Interviewer: How does a binder cover a patch of aromatic and aliphatic side chains while also satisfying the arginines, aspartates and backbone groups among them? That is the problem this site on the flagellar assembly factor FliW, from Syntrophobacteraceae, poses for a nanobody.

The target sequence is: MQIQTSRFGLLNLEETTFICFPWGIPGFENLKRYVLLQHRDGPFQWLQAVDDPDVAFVVCPPEVVGVLYRIGSDQGKPIRVEKAEDLAVFVLVSFDRAGKNIRAHLRSPLLVNAATREGYQWILDAEDLPKVTVPAPQKEPGKTSTP

The starting nanobody is: EVQLVESGGGLVQAGDSLRLSCTASGRTDDDYITAWFRQAPGKEREFVSVIDLLDGITDYADSVRGRFSISADSAKNTVYLQMNSLKPEDTAVYYCAVGPSYLWDYAFRPSIYAHWGQGTQVTVSS

Co-folded model of the target and the binder:
Amino acid sequence: MQIQTSRFGLLNLEETTFICFPWGIPGFENLKRYVLLQHRDGPFQWLQAVDDPDVAFVVCPPEVVGVLYRIGSDQGKPIRVEKAEDLAVFVLVSFDRAGKNIRAHLRSPLLVNAATREGYQWILDAEDLPKVTVPAPQKEPGKTSTP
Amino acid sequence: EVQLVESGGGLVQAGDSLRLSCTASGRTDDDYITAWFRQAPGKEREFVSVIDLLDGITDYADSVRGRFSISADSAKNTVYLQMNSLKPEDTAVYYCAVGPSYLWDYAFRPSIYAHWGQGTQVTVSS
């Protein structure tokens, strides 16, 4: 299938790579189909709207920005998650004008079921905010740097 | 749950200045952009200005650039629009709106804003 994009030109992609957002992403509720495109260098990807050439979001895995989400089984139900390993989490990010610093939007991750290829944006309540991951030194037990 | 209240509108003469205020309640973080839009009778709602509350970066419609200035006072949960050198064509109802900061590149689109104020009238007589 051919996809028009303002950033990448005309792409020829398999529909099996599309991710369906049945409720869209807030602000773009009418855009249901997205595709992840590889960002050239680094851990970031573009979540490109299939049906709007101008709409794309920069995303990354939570570990890239040093956070861990606690996700209960209720959060996977809207997208029919059956196995924990099928649930993928993406953090929306933006870059400052110089392109040197990232800003992670931690309260609004995207949840994607890799098996069903469905996703939605989870808007967190304050008690659901992600834990900042302590760097995992993977050192011998008995070091004082871990609880 | 976010509620926005605009104030500061009024009737002024061409060349005058006004400052509009948009006070927000119910916000839980500063991961928002706040924008001003305006709507004159019989016209579409048009983008005026936007500020990212976290880093203070701003943008303006070309029709107001250099005359209008947007700013924020986070301690008061208030965004201001300073309007200088007002012209009769600035006559409109002015609305503030908030939306997610990750939609900055789409800030000119009214559709990205989930919460809107009720508007404040600005009338500029010649």

Designer: Every structure here is modeled, and every verdict on binding is a prediction drawn from those models, not a measurement. Each step edits the baseline, meaning the best design so far. Residues are numbered sequentially along each chain, without an antibody numbering scheme.

Interviewer: The first step is p.Arg109Tyr, in the binder's CDR3 loop. How does it fare?

Designer: It ranks far lower. Binder Arg109 lies against target Phe28 and forms a salt bridge with target Asp52. Tyrosine cannot supply that charge, which may be the trouble, but the variant has no reliable pose from which to read new contacts.

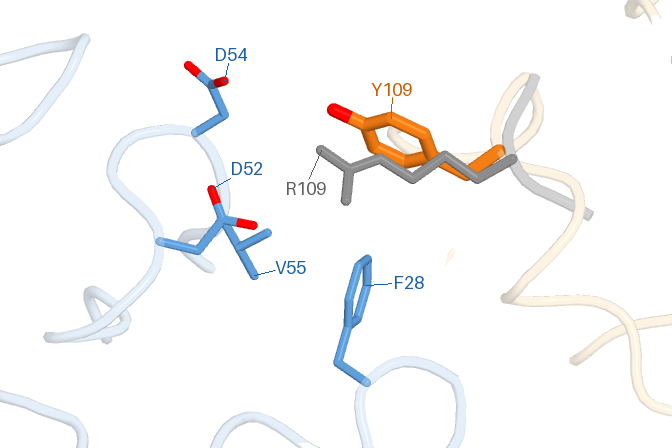
The edit p.Arg109Tyr is shown with the old side chain in gray, the new one in orange, and target Phe28, Asp52, Asp54 and Val55 in blue. Throughout, dashed lines are the polar contacts of just the one model drawn; the text counts only contacts that most of the models share.

Interviewer: What about p.Arg109Gly at the same position?

Designer: That is predicted to be strongly deleterious, and again the binder cannot be placed with confidence. Glycine gives up both the charge and the long side chain that meets target Phe28, and it may loosen the loop too.

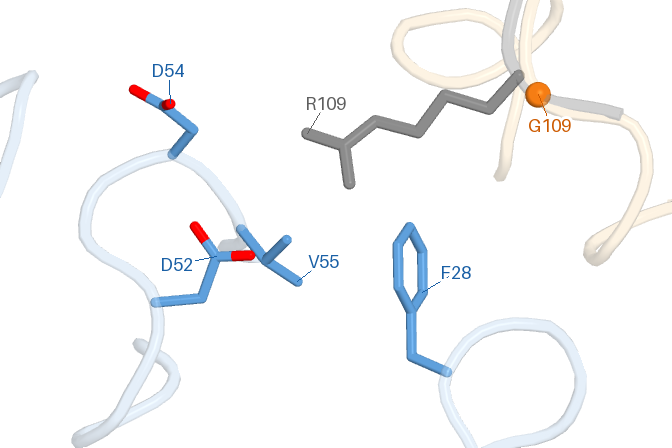
The edit p.Arg109Gly appears beside target Phe28, Asp52, Asp54 and Val55.

Interviewer: And p.Tyr106Gly, also in CDR3?

Designer: It is predicted to diminish binding sharply. Binder Tyr106 rests on target Phe28 and Val55, and hydrogen-bonds to target Arg7 and the backbone of Asp54 and Ala56. The variant's pose is uncertain, plausibly because a side chain suited to both nonpolar and polar partners is gone.

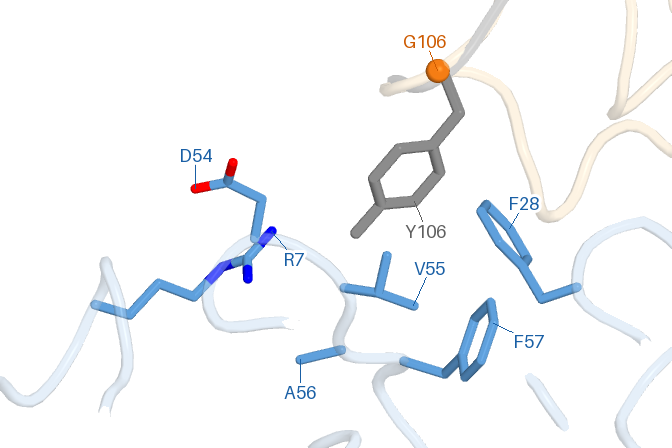
The p.Tyr106Gly variant is laid onto the earlier design's pose, near target Arg7, Phe28, Asp54, Val55 and Ala56.

Interviewer: What does p.Leu103Val do in that loop?

Designer: It is predicted to be neutral, so leucine stays. Binder Leu103 touches target Phe28 and Phe57, whereas the shorter valine reaches only Phe28. Contact with the second ring appears dispensable from this position.

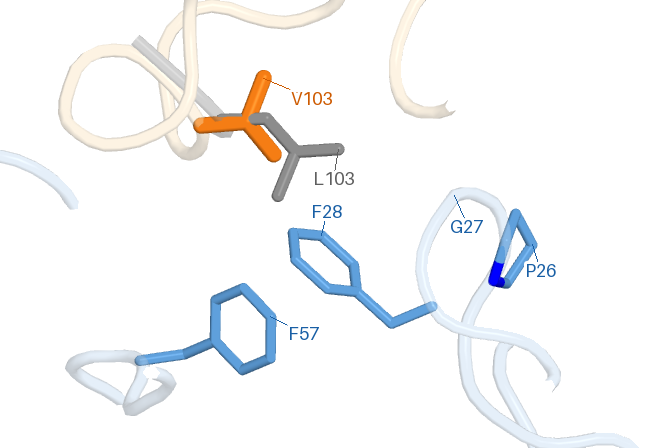
Target Pro26, Gly27, Phe28 and Phe57 are drawn around p.Leu103Val.

Interviewer: How does the nearby p.Asp105Asn compare?

Designer: It ranks higher and becomes the baseline. Binder Asp105 has no steady partner on the target, while asparagine hydrogen-bonds to the backbone of target Phe95. An amide can donate a hydrogen bond where a carboxylate cannot, which may explain the gain. Other contacts move too: binder Tyr106 reaches target Phe57, and binder Asp31 switches its salt bridge from target Arg103 to Arg107.

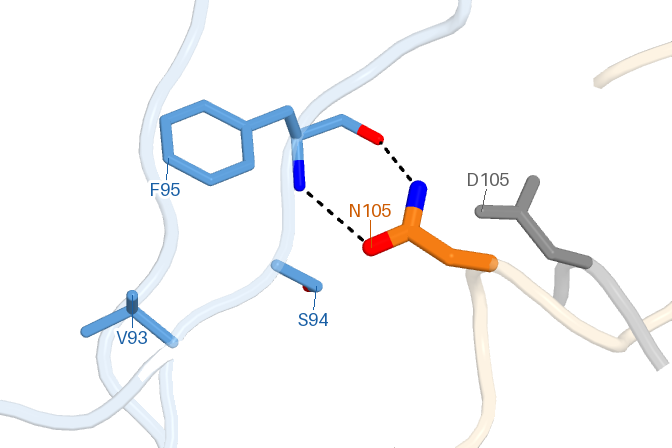
The edit p.Asp105Asn is shown with target Val93, Ser94 and Phe95.

Interviewer: On that baseline, what comes of p.Tyr106Leu?

Designer: The design ranks much lower. Here the binder's tyrosine contacts target Phe28, Val55 and Phe57 and hydrogen-bonds to the backbone of target Ala56. Leucine yields no dependable pose, suggesting that hydrophobicity alone cannot replace the ring and its hydroxyl.

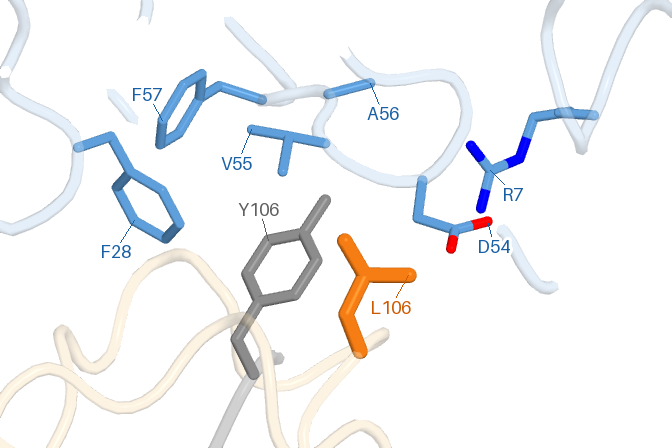
The edit p.Tyr106Leu sits among target Phe28, Val55, Ala56 and Phe57.

Interviewer: And p.Leu103Met?

Designer: It ranks about level, and the baseline stands. Binder Leu103 now touches target Gly27, Phe28 and Phe57, and methionine keeps both rings. The pose shifts, with binder Ser111 bonding to the backbone of target Gly27 and binder Asp31 returning to target Arg103. The position seems to accept several nonpolar shapes.

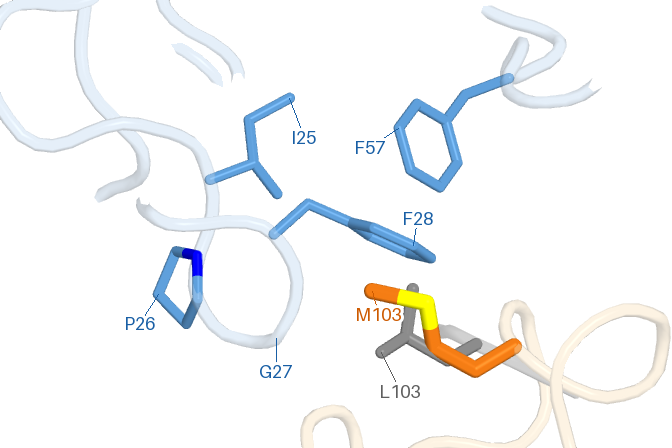
Target Gly27, Phe28 and Phe57 are shown around p.Leu103Met.

Interviewer: What happens when p.Arg109Tyr is made with binder Asn105 in place?

Designer: It is again predicted to be strongly deleterious, with no trustworthy pose. Yet in this baseline, binder Arg109 only grazes target Phe28, Asp52, Asp54 and Val55. Those contacts do not explain so large a drop, so the earlier salt bridge is unlikely to be the whole story.

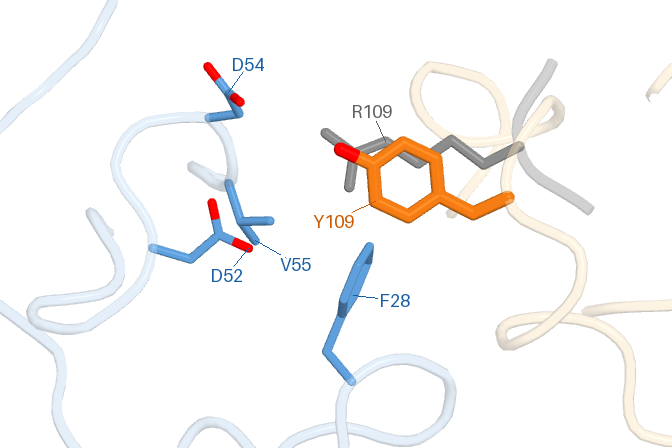
The edit p.Arg109Tyr is drawn with target Phe28, Asp52, Asp54 and Val55.

Interviewer: How about p.Pro100Tyr, near the start of CDR3?

Designer: That is predicted to boost binding, and it is carried forward. The proline makes no lasting target contact, but tyrosine lies against target Pro26 and Ile123, probably covering nonpolar surface that was unused. Binder Tyr102 also gains target Ile25 and Phe57. The improvement comes despite losses in this model, including binder Asp31's salt bridge and binder Asn105's hydrogen bond.

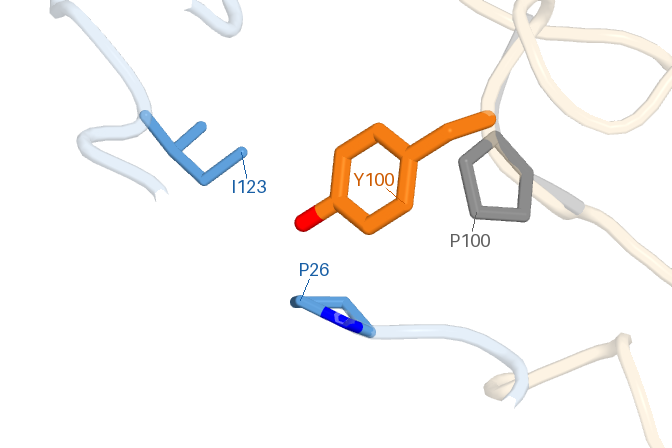
The edit p.Pro100Tyr appears next to target Pro26 and Ile123.

Interviewer: Two residues along, what is the effect of p.Tyr102His?

Designer: It ranks lower. Binder Tyr102 nestles among target Ile25, Phe57, Leu92, His105, Ser108 and Gln121, hydrogen-bonding to Gln121 and the Pro26 backbone. Histidine keeps target Leu92, His105 and Gln121, including the Gln121 bond, but loses the rest. Its smaller, more polar ring seems unable to span the site.

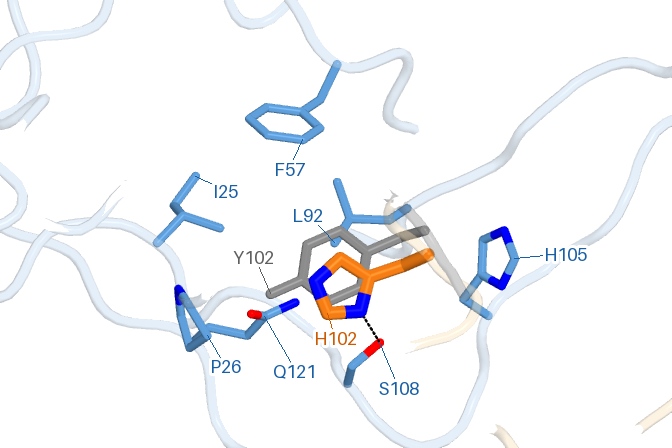
Target Ile25, Pro26, Phe57, Leu92, His105 and Gln121 surround p.Tyr102His.

Interviewer: Over in CDR1, what does p.Asp31Asn do?

Designer: It is predicted to be beneficial and joins the baseline. By now binder Asp31 simply leans on target Arg107, without a salt bridge. Asparagine keeps that contact and adds a hydrogen bond to target Ser108, so it seems to gain a partner at little cost from losing the charge.

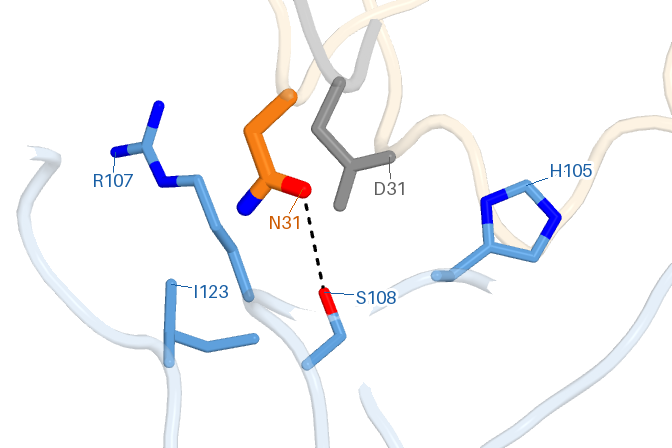
The edit p.Asp31Asn is shown with target His105, Arg107, Ser108 and Ile123.

Interviewer: And if that residue changes again, with p.Asn31Ile?

Designer: The prediction is neutral, and asparagine remains. Isoleucine touches target Arg107 but cannot make the bond to target Ser108. That cautions against crediting the previous gain to the bond alone: shedding the negative charge may matter, or nonpolar contact may compensate.

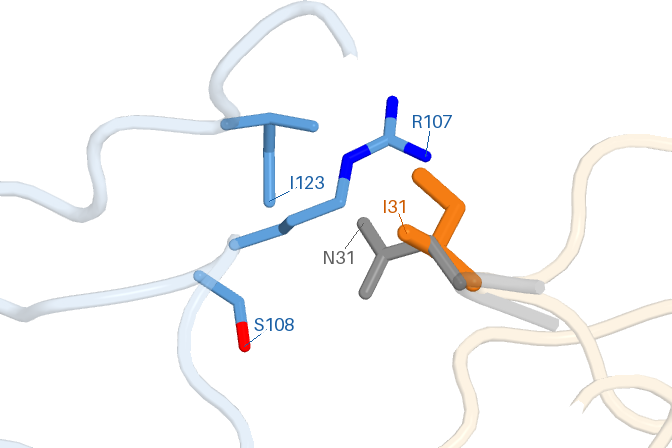
Target Arg107, Ser108 and Ile123 are drawn beside p.Asn31Ile.

Interviewer: What about p.Ile112Val, late in CDR3?

Designer: It ranks about the same and is not kept. Both side chains meet target Phe28, so the extra carbon appears unnecessary. The bond from binder Asn31 to target Ser108 disappears with no evident penalty.

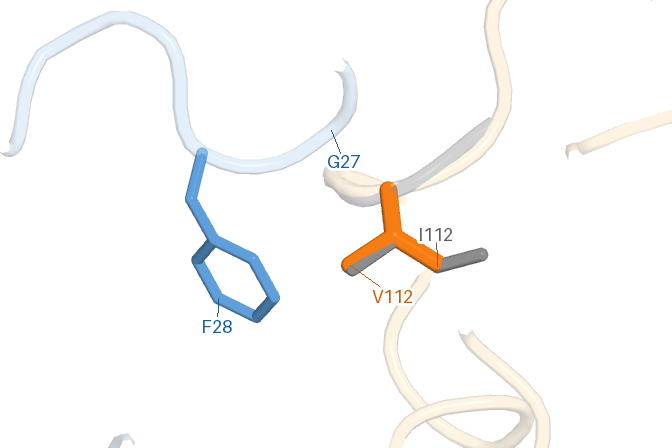
The edit p.Ile112Val appears with target Gly27 and Phe28.

Interviewer: How does p.Tyr102Ile fare?

Designer: It is predicted to diminish binding greatly, and the model settles on no reliable arrangement. A short, branched side chain presumably cannot reproduce the tyrosine's broad packing, and it has no hydroxyl to offer target Gln121 or the Pro26 backbone.

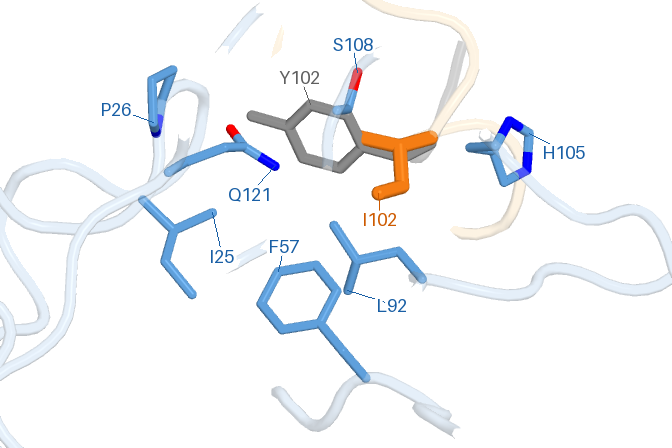
The p.Tyr102Ile variant is laid onto the earlier design's pose, among target Pro26, Phe57, Leu92, His105 and Gln121.

Interviewer: What follows from p.Tyr100Asn?

Designer: It ranks far below the baseline. Where binder Tyr100 covers target Pro26 and Ile123, asparagine merely brushes Pro26. Binder Tyr102 also loses target Phe57, and binder Asn31 loses its hydrogen bond. This supports the idea that the patch rewards a large ring.

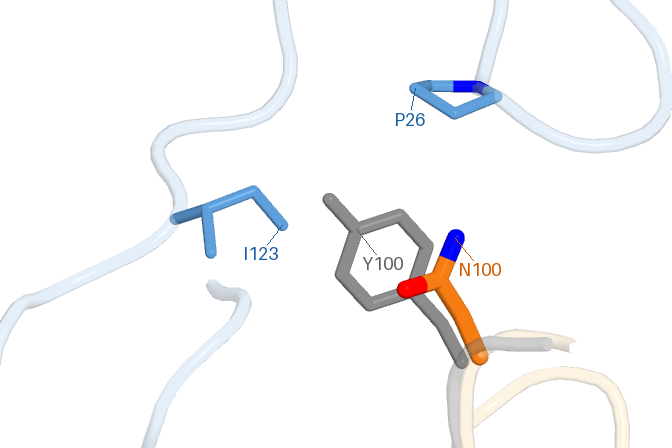
Target Pro26 and Ile123 are shown beside p.Tyr100Asn.

Interviewer: And p.Tyr102Ser?

Designer: That is predicted to be severely deleterious. Of the tyrosine's partners, serine retains only target His105, and neighboring binder Ser101 loses its hydrogen bond to that histidine. A hydroxyl apparently achieves little without the ring that positions it and fills the space.

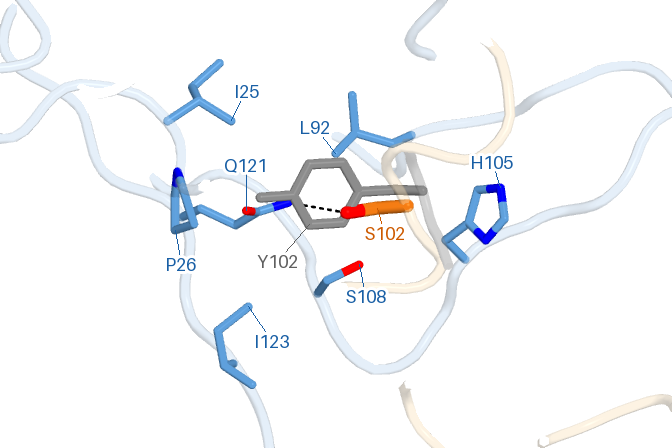
The edit p.Tyr102Ser is drawn with target Ile25, Pro26, Leu92, His105 and Gln121.

Interviewer: In CDR2, what does p.Asp55Ile do?

Designer: It is predicted to be neutral, leaving the baseline unchanged. Binder Asp55 forms a salt bridge with target Arg103, while isoleucine lies against that arginine instead. Target Arg103 also gains packing from binder Leu54 and a hydrogen bond from the backbone of binder Asp30, which may offset the lost charge pair.

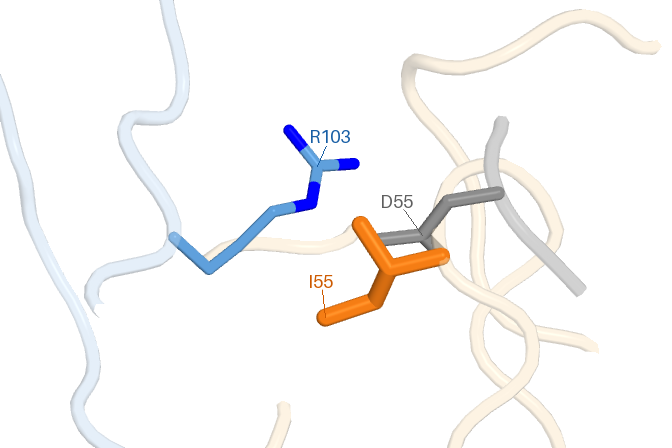
The edit p.Asp55Ile is shown next to target Arg103.

Interviewer: Which design comes out best overall?

Designer: The one carrying p.Asp105Asn, p.Pro100Tyr and p.Asp31Asn. It ranks far higher than the start, and its interface is modeled with confidence.

Its sequence is: EVQLVESGGGLVQAGDSLRLSCTASGRTDDNYITAWFRQAPGKEREFVSVIDLLDGITDYADSVRGRFSISADSAKNTVYLQMNSLKPEDTAVYYCAVGYSYLWNYAFRPSIYAHWGQGTQVTVSS

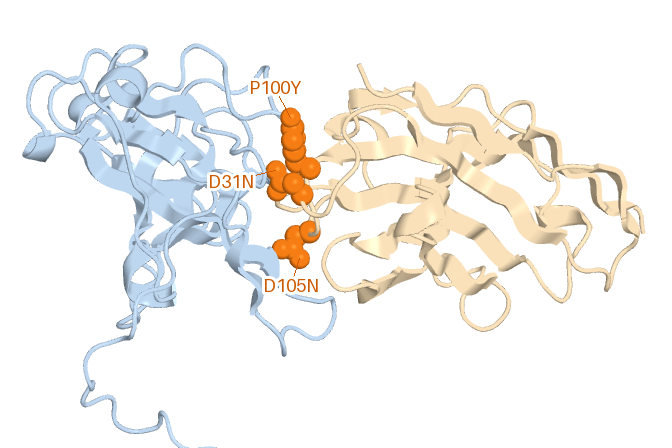
The whole final complex is shown with the target in pale blue, the binder in pale orange, and the side chains that differ from the start as orange spheres.

Interviewer: So what does this target want from a binder?

Designer: The predictions favor an interface carried by CDR3 tyrosines. Binder Tyr100 covers target Pro26 and Ile123. Binder Tyr102 fills the space around target Phe57, Leu92 and His105, and binder Tyr106 rests on target Phe28 and Val55. Those latter two tyrosines also hydrogen-bond to the target's backbone, so each answers both sides of the site's chemistry.

Around them, the predictions prefer uncharged residues to aspartate at two binder positions. At 105 that means asparagine, which bonds to the backbone of target Phe95 again in the final model, and at 31 either asparagine or isoleucine serves. Binder positions 103 and 112 tolerate the nonpolar alternatives tried beside target Phe28. Binder aspartates pair with target Arg97, Arg103 and Arg107, although the charge on binder Asp55 appears replaceable.

What the predictions disfavor is trading any of the three tyrosines for a smaller side chain, whether polar or aliphatic. They also favor keeping binder Arg109, where tyrosine and glycine both rank far lower, even though its contacts do not fully reveal why.